Q: How can a nanobody grip a helical surface where charged side chains, which are costly to pull out of water, lie among small and greasy ones? The target is a HEAT repeat protein from Catenibacillus scindens, possibly a single domain of it.

Target: MSKLDKVQKVVHKGKVHELVKLTQDKEEEIRMAAVSGLGEVGGDDGFNALIALLESEDEEIKIAAVKALAIVNNDHAETHLRYLMEHDSNPKIQEAIRKSLSILSKSSH

Starting nanobody: DVQLVESGGGLVQPGGSLRLSCAASESISRMSAMAWYRQGPGEQRELVAVIILEDYAIYADSVKGRFTISRDNAKNMVYLLMSNLRPEDTAVYYCNRLQSKPWGQGTQVTVSS

Modelled complex:
Amino acid sequence: MSKLDKVQKVVHKGKVHELVKLTQDKEEEIRMAAVSGLGEVGGDDGFNALIALLESEDEEIKIAAVKALAIVNNDHAETHLRYLMEHDSNPKIQEAIRKSLSILSKSSH
Amino acid sequence: DVQLVESGGGLVQPGGSLRLSCAASESISRMSAMAWYRQGPGEQRELVAVIILEDYAIYADSVKGRFTISRDNAKNMVYLLMSNLRPEDTAVYYCNRLQSKPWGQGTQVTVSS
Repeated sequence: MSKLDKVQKVVHKGKVHELVKLTQDKEEEIRMAAVSGLGEVGGDDGFNALIALLESEDEEIKIAAVKALAIVNNDHAETHLRYLMEHDSNPKIQEAIRKSLSILSKSSH
Repeated sequence: DVQLVESGGGLVQPGGSLRLSCAASESISRMSAMAWYRQGPGEQRELVAVIILEDYAIYADSVKGRFTISRDNAKNMVYLLMSNLRPEDTAVYYCNRLQSKPWGQGTQVTVSS
């Protein structure tokens, strides 16, 4: 529990490089919180970090990055998600992408 | 400064269920982590559950299998569904963004026969 507080402090300070390191933490809870934090921090650095995580060999990290792209405020998120949908046949990834695209289409348009 | 207002507490018998609600004053869609805490009499506030992103939930060991955290971003709501309640769950429950001040008033849950 105290490690989650640490991650949230890193998010509030906007330290993208620290969050990227935390995406490789030994504890799944910390990895998930770090990926989520990249989405909350956003900006070019947060967005680019999430795009890099779409190439992860770790299925759970990839799914988390797909979900975080739905909350990052970046106009290019949909384009990257559609590209991944066309090039990754994993059903779990496909379903996560569909959900994220649905969220993005509902954001105040 | 997001204001979070907790509700749904009450008096319940052991084994009963309650659903707590947390209403946010602003959109929570970009808030990556939302949490429930609780504080029993004379105790420190402790983390009960966290929801990360849309649906990744983390629970304290004492509530695993009995509590479910969820969020509805369209309604700006966070929920805690509590089942199989026990006297040790008696506390004031708070909704928060992981140790963000200020804390709300909380909602009292009392489990007593």

A: It has to cover the greasy patches while giving buried polar groups new partners. Every structure here, and every gain, loss or tie, is a computed estimate rather than a measurement. Numbering runs sequentially along each chain, without an antibody scheme. Substituted residues are always the nanobody's, and the residues they touch are the target's.

Q: The starting design is the current lead, and its Gln99, in CDR3, rests against Asp5. I need a binder at least as good. Is Gln99Ser predicted to clear that bar?

A: Yes, and to surpass it, so this mutant becomes the current lead. Ser99 hydrogen-bonds to Asp5 and touches Gln8, while the nanobody's Glu54 meets Lys67. The short hydroxyl side chain probably suits the carboxylate better.

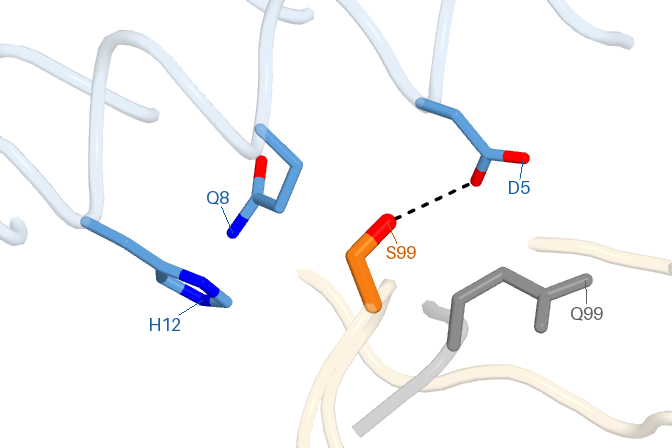
Gln99Ser beside target Asp5, Gln8 and His12, with the old side chain gray, the new one orange and target residues blue. Only one of the repeated predictions is pictured each time, with dashes for its possible hydrogen bonds; the text counts only contacts that most of the models share.

Q: Arg30 in CDR1 now only grazes Ile71 and Asn73, and Asp55 in CDR2 forms a salt bridge with Lys67. Is Arg30Tyr + Asp55Glu a predicted improvement?

A: No, a large step backward. No reliable binding position emerges, and either substitution could be responsible.

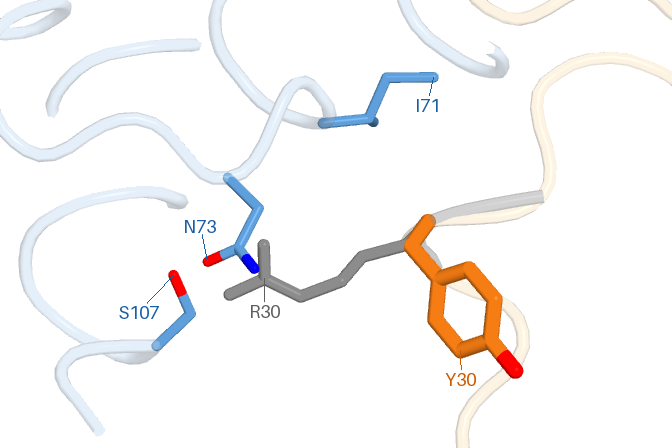
Arg30Tyr overlaid on the earlier pose, near target Ile71 and Asn73.

Q: In CDR2, Leu53 touches Ser36, Ala64, Lys67 and Ala68, and Tyr56 lies against Glu28 and Met32. Would Leu53Phe + Tyr56Thr give a stronger or weaker predicted binder?

A: Much weaker, with no dependable placement. Phenylalanine may crowd the site, or threonine may cover too little of Met32.

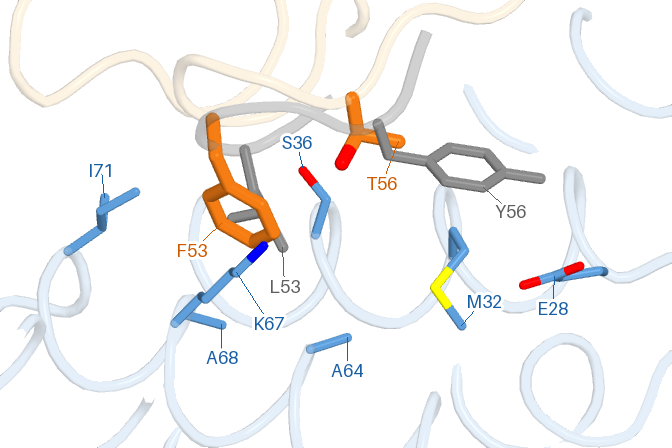
Leu53Phe + Tyr56Thr among target Glu28, Met32, Ser36, Ala64, Lys67 and Ala68.

Q: Asp55 pairs with Lys67. Briefly: Asp55Ser and predicted binding?

A: Impairs it severely, leaving the docking uncertain. This lone substitution suggests that the current lead depends on the aspartate, plausibly for its charge.

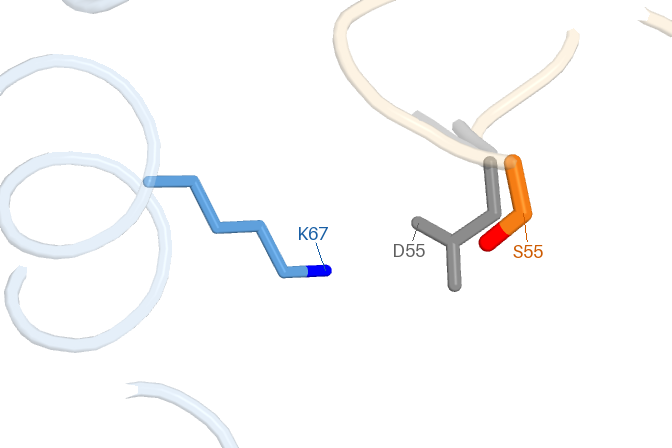
Asp55Ser overlaid on the earlier pose, beside target Lys67.

Q: In CDR2, Ile52 touches Met32 and Ala33, Glu54 bridges to Lys67, and Tyr56 meets Glu28 and Met32. True or false: Ile52Pro + Glu54Gln + Tyr56Phe is predicted to favor binding.

A: False; it strongly disfavors it, and no credible complex results. It restricts the backbone, removes a charge and drops a hydroxyl all at once, so the cause is unclear.

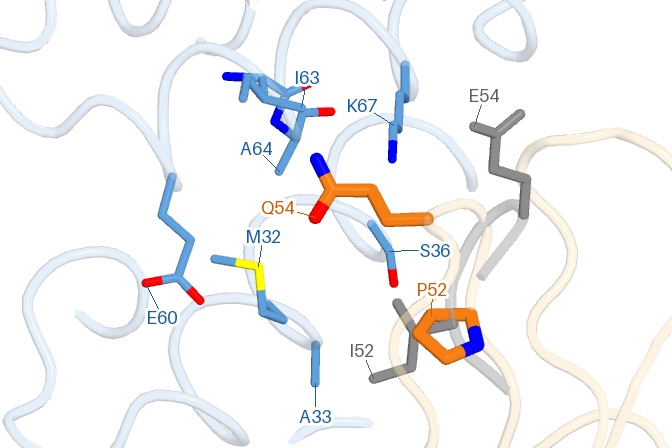
Ile52Pro + Glu54Gln overlaid on the earlier pose, near target Met32, Ala33 and Lys67.

Q: Ile52 sits against Met32 and Ala33, while Ser100 in CDR3 brushes His12. Is Ile52Thr + Ser100Asn expected at least to match the current lead?

A: No, it falls far short. The nanobody docks differently, with Thr52 just reaching Asn48 and Asn100 just reaching Gln24. A polar group may be unwelcome beside Met32, though Asn100 could contribute.

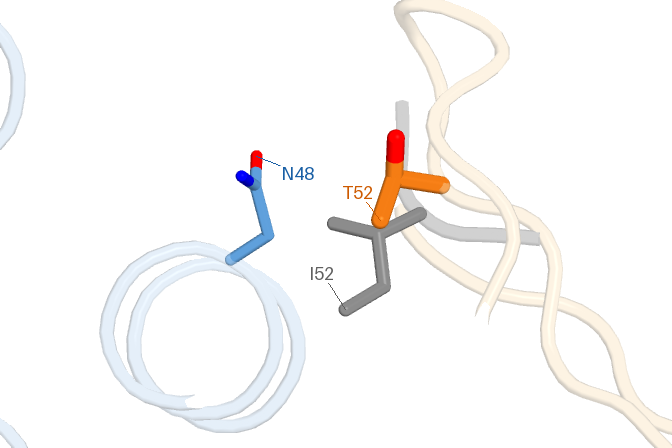
Ile52Thr near target Asn48, with the old binder overlaid on the new pose.

Q: Tyr56 lies along Glu28 and Met32. Is Tyr56Lys predicted to be an improvement?

A: No, a major step backward, without a trustworthy pose. Despite the nearby glutamates, a flexible amine apparently cannot replace the broad ring.

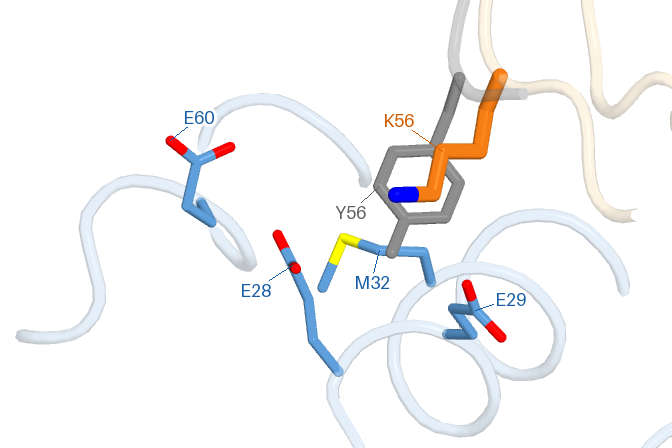
Tyr56Lys near target Glu28, Glu29 and Met32.

Q: In CDR1, Arg30 skims Ile71 and Asn73, while Ser32 touches Ser36 and hydrogen-bonds to Glu40. With Arg30Asn + Ser32Leu, is predicted binding stronger or weaker?

A: Much stronger, making this the current lead. Asn30 only brushes Ile71, but Leu32 settles against Gly39, Glu40, Ala68 and Ile71. The pose shifts, bringing framework Leu47 onto target Leu4 and Gln8. The nanobody gives up its Arg97 bridge to Glu40, its Ser99 bond to Asp5 and its Glu54 packing against Lys67. Filling that largely nonpolar hollow is a likely benefit, although neither substitution is tested alone.

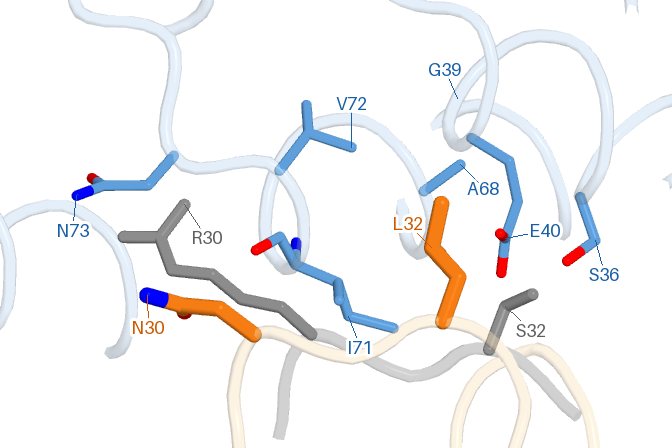
Arg30Asn + Ser32Leu near target Gly39, Glu40, Ala68 and Ile71.

Q: Tyr56 now covers Glu28, Glu29 and Met32, and Ile58 in CDR2 touches Leu4, Val7 and Glu29. Briefly: Tyr56Ile + Ile58Leu and expected binding?

A: Impairs it greatly, and no convincing arrangement appears. Both side chains remain hydrophobic, so shape or the lost hydroxyl may matter more than greasiness.

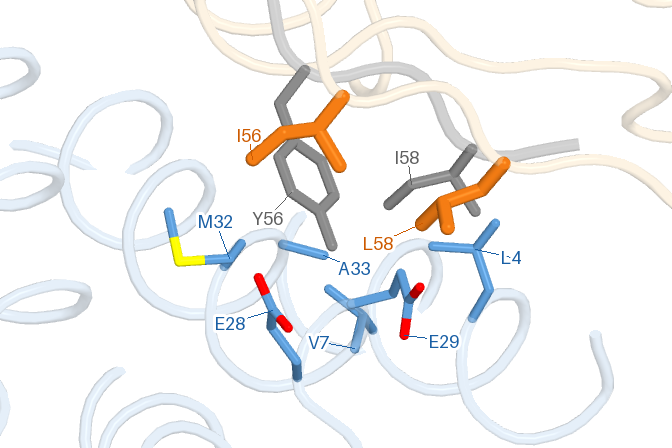
Tyr56Ile + Ile58Leu near target Leu4, Val7, Glu28, Glu29 and Met32.

Q: Leu53 touches Ser36, Ala64 and Ala68, with Tyr56 and Ile58 placed as before. True or false: Leu53Phe + Tyr56Ile + Ile58Leu favors binding in the prediction.

A: False; it heavily disfavors it. Phe53 reaches Met32 and Lys67 but leaves Ala68, Ile56 misses Glu28, and Leu58 trades Leu4 for Lys3. The nanobody's Asp55 also loses Lys67. The added ring evidently fails to rescue the other two substitutions.

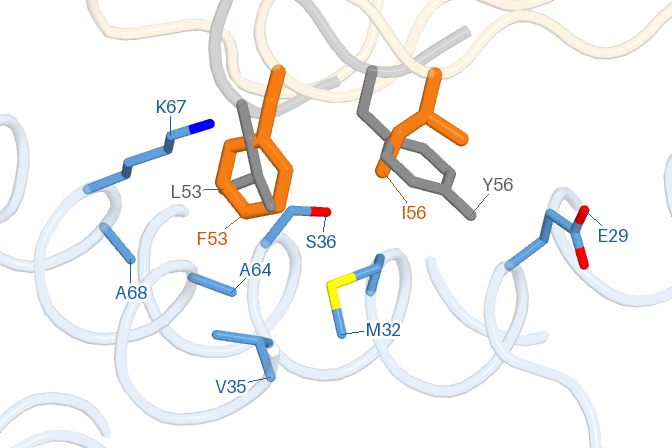
Leu53Phe + Tyr56Ile near target Glu29, Met32, Ser36, Ala64 and Lys67.

Q: Asn30 grazes Ile71, Leu32 fills the hollow by Gly39, Glu40, Ala68 and Ile71, and Ser99 skims Gln8 and His12. Is Asn30Val + Leu32Asp + Ser99Gln predicted to be at least as good as the current lead?

A: No, it falls far short and cannot be placed reliably. Burying an aspartate beside Glu40 is a plausible cause, though not an isolated one.

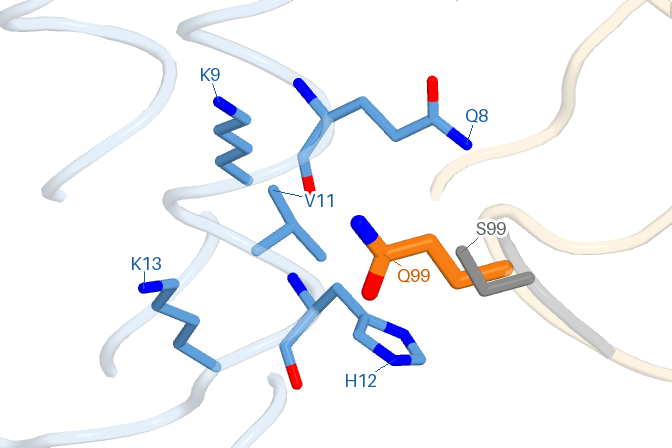
Ser99Gln overlaid on the earlier pose, near target Gln8 and His12.

Q: Ile52 contacts Met32 and Ser36, and Tyr59 has only a glancing contact with Leu4. Is Ile52Tyr + Tyr59Ser a computed improvement?

A: No, a long step backward, with the binding mode unresolved. Tyrosine may be too bulky at 52, or losing Tyr59 may unsettle the nanobody itself.

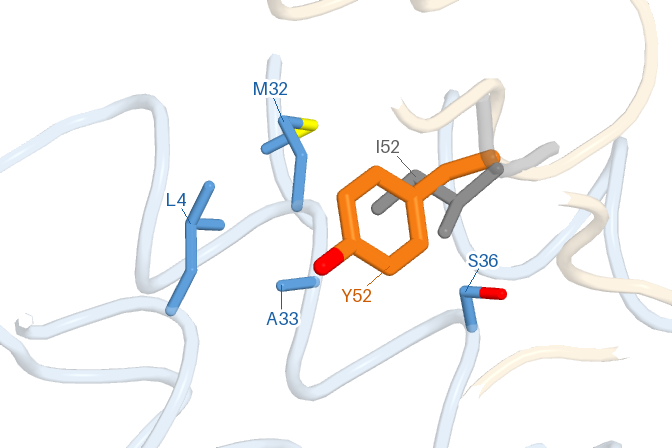
Ile52Tyr near target Leu4, Met32, Ala33 and Ser36.

Q: Ala33 in CDR1 just reaches Glu40, Ile52 meets Met32 and Ser36, and Ser100 has no lasting partner. Does Ala33Ser + Ile52Val + Ser100Gly make a stronger or weaker modelled binder?

A: Stronger, and it becomes the current lead. Ser33 hydrogen-bonds to Glu40, Val52 adds target Ala33 to its contacts, and Gly100 brushes His12. Backbone hydrogen bonds appear from the nanobody's Leu32, Leu98 and Ser99 to Ser36, Glu40 and His12, respectively. Smaller side chains may let the loops settle closer, but the credit cannot be divided.

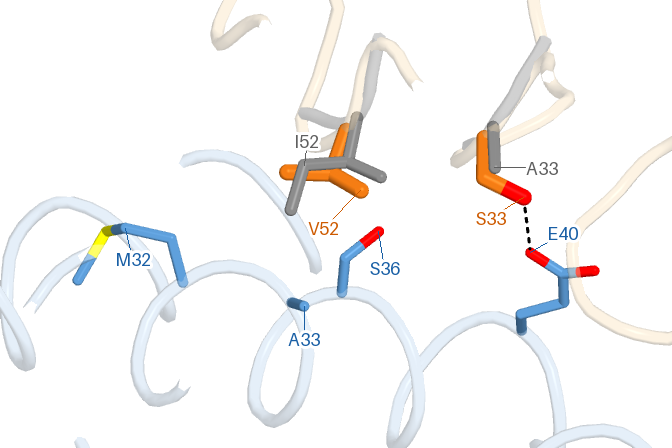
Ile52Val + Ala33Ser beside target Met32, Ala33, Ser36 and Glu40.

Q: Leu32 bonds through its backbone to Ser36 and nestles against Gly39, Ala68, Ile71 and Val72. Briefly: Leu32Gln and predicted binding?

A: No appreciable effect, so the current lead stays. Gln32 occupies much the same hollow and hydrogen-bonds to the Ala68 backbone, suggesting that a neutral side chain of similar size suffices. The nanobody's Asp55 loses its Lys67 bridge, so that pairing is not indispensable in every setting.

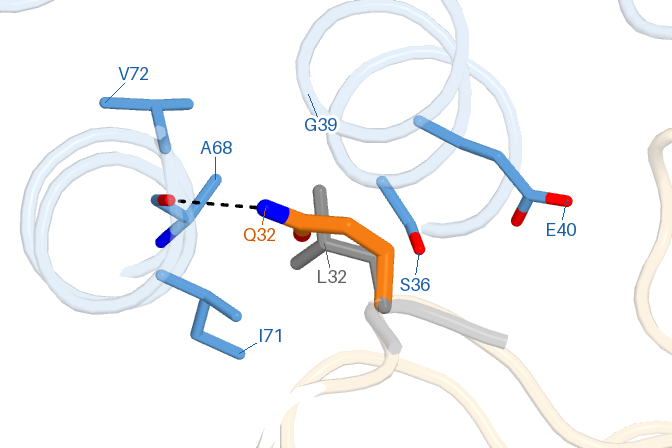
Leu32Gln among target Ser36, Gly39, Glu40, Ala68 and Ile71.

Q: Glu54 grazes Ile71, Tyr56 hydrogen-bonds to Glu28 while covering Glu29 and Met32, and Lys101 in CDR3 touches His12. True or false: Glu54Ile + Tyr56Arg + Lys101His is expected to favor binding.

A: False; it is about unchanged, and the current lead stays. Ile54 leans on Ile71, His101 keeps His12, and Arg56 forms salt bridges with Glu28 and Glu29. Its flat guanidinium may replace the ring better than lysine's amine does, though the background and accompanying substitutions differ.

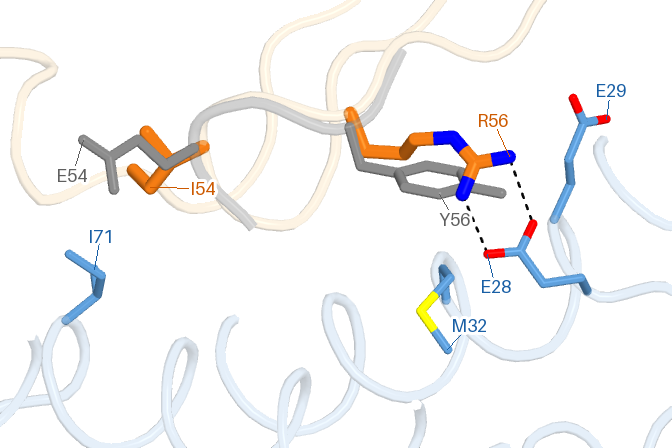
Tyr56Arg + Glu54Ile near target Glu28, Glu29, Met32 and Ile71.

Q: Asn30 hydrogen-bonds to the Ile71 backbone, and Tyr56 to Glu28. Leu98 in CDR3 touches Gln8 and Val11, with backbone bonds to Gln8 and Glu40. Is Asn30Trp + Tyr56Asn + Leu98Tyr predicted to equal or beat the current lead?

A: No, it falls far short, with no secure docking. Three interface residues change size together, so none can be singled out.

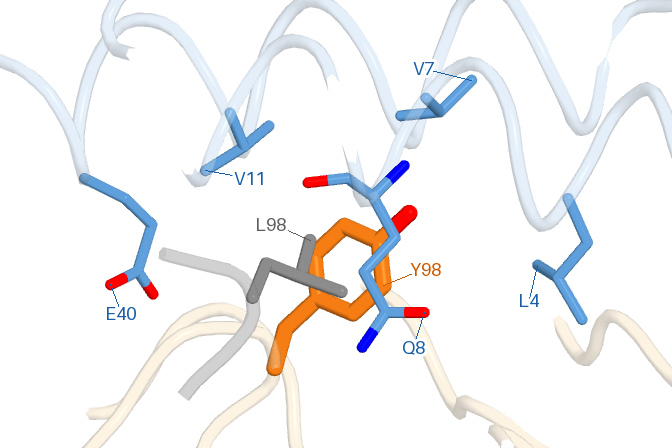
Leu98Tyr near target Gln8, Val11 and Glu40.

Q: Ser33 bonds to Glu40, Leu98 holds Gln8, Val11 and Glu40, and Gly100 skims His12. Is Ser33Ile + Leu98Tyr + Gly100Val a predicted improvement?

A: No, a big step backward. Ile33 touches Val11 instead of bonding to Glu40, and Val100 meets His12. Tyr98 hydrogen-bonds to Glu40 but lacks the earlier backbone bonds, and framework Tyr37 and Leu47 lose target Gln8. The added bulk probably disturbs a close fit.

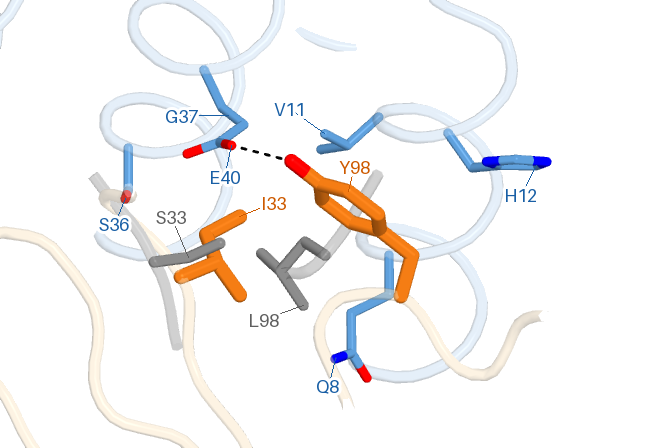
Leu98Tyr + Ser33Ile near target Gln8, Val11, His12 and Glu40.

Q: Ser29 in CDR1 brushes Ile71, Ser33 and Ser99 both hydrogen-bond to Glu40, and the Ser99 backbone also bonds to His12. Is Ser29Gly + Ser33Gly + Ser99Arg expected to bind more strongly or more weakly?

A: More weakly. Gly29 still brushes Ile71, Gly33 hardly reaches Glu40, and Arg99 keeps His12 without forming a bridge to Glu40. Removing the hydroxyls around that carboxylate is the likely cost.

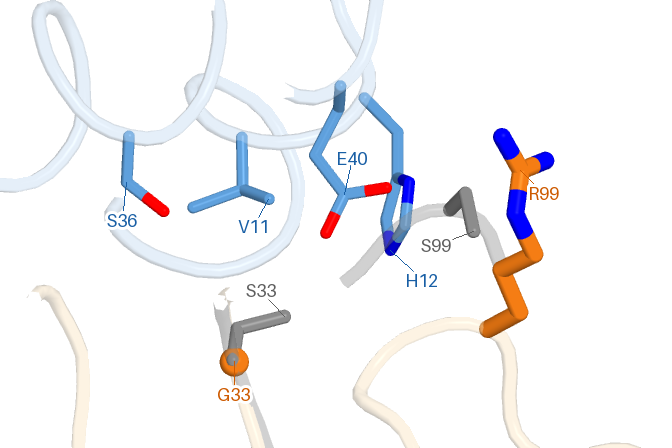
Ser99Arg + Ser33Gly near target His12, Ser36 and Glu40.

Q: Asp55 pairs with Lys67, Leu98 holds Gln8, Val11 and Glu40, and Gly100 grazes His12. Briefly: Asp55Glu + Leu98Arg + Gly100Glu and computed binding?

A: Impairs it sharply. Glu55 keeps the Lys67 bridge, and Glu100 finds no stable partner. Arg98 bridges to Glu40 but abandons Gln8 and Val11, so the new ion pair seemingly cannot repay the lost fit.

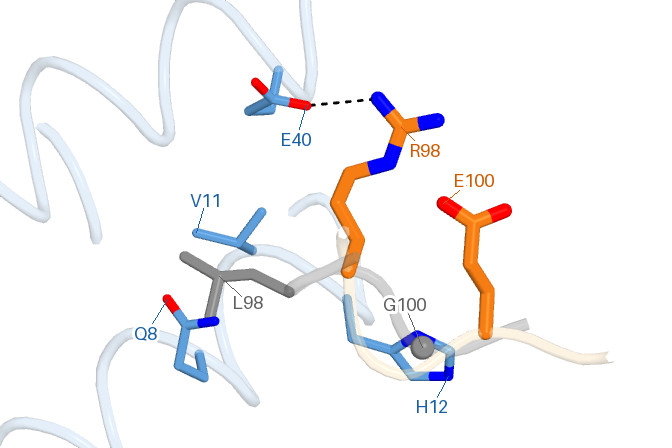
Leu98Arg + Gly100Glu near target Gln8, Val11, His12 and Glu40.

Q: Which design comes out best overall?

A: The one carrying Arg30Asn + Ser32Leu + Ala33Ser + Ile52Val + Gln99Ser + Ser100Gly. It is predicted to bind far better than the start, with a confidently modelled interface.

Final nanobody: DVQLVESGGGLVQPGGSLRLSCAASESISNMLSMAWYRQGPGEQRELVAVIVLEDYAIYADSVKGRFTISRDNAKNMVYLLMSNLRPEDTAVYYCNRLSGKPWGQGTQVTVSS

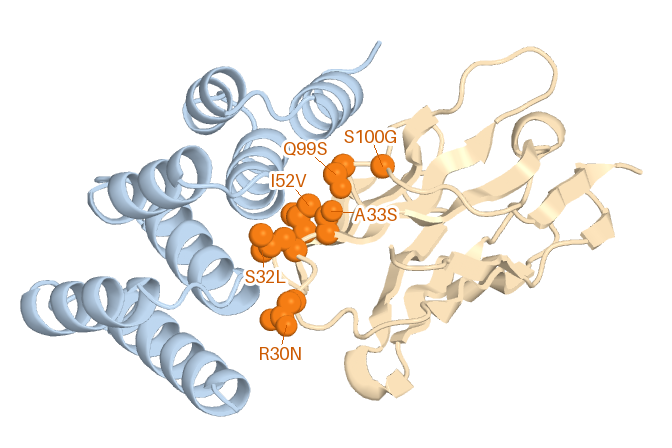
The whole final complex, with the target pale blue, the binder pale orange and side chains that differ from the start as orange spheres.

Q: What does this target want from a binder?

A: The predictions favor a medium-sized neutral residue, leucine or glutamine, at nanobody position 32, in the hollow by target Gly39, Ala68 and Ile71. They favor small hydroxyls at 33 and 99 for Glu40, and leucine at 98 against Gln8 and Val11.

In CDR2, they favor compact aliphatic side chains at 52, 53 and 58, covering the target's Met32, Ser36, alanines and Leu4. Aspartate suits 55, opposite Lys67, and position 56 wants tyrosine, or perhaps arginine, facing Glu28 and Glu29.

The clearest things to avoid are serine at 55 and lysine at 56, each tested alone. Combined substitutions also argue, less certainly, against rings at 52, 53 or 98, short side chains at 56, an acid at 32, and salt bridges gained at the expense of close packing.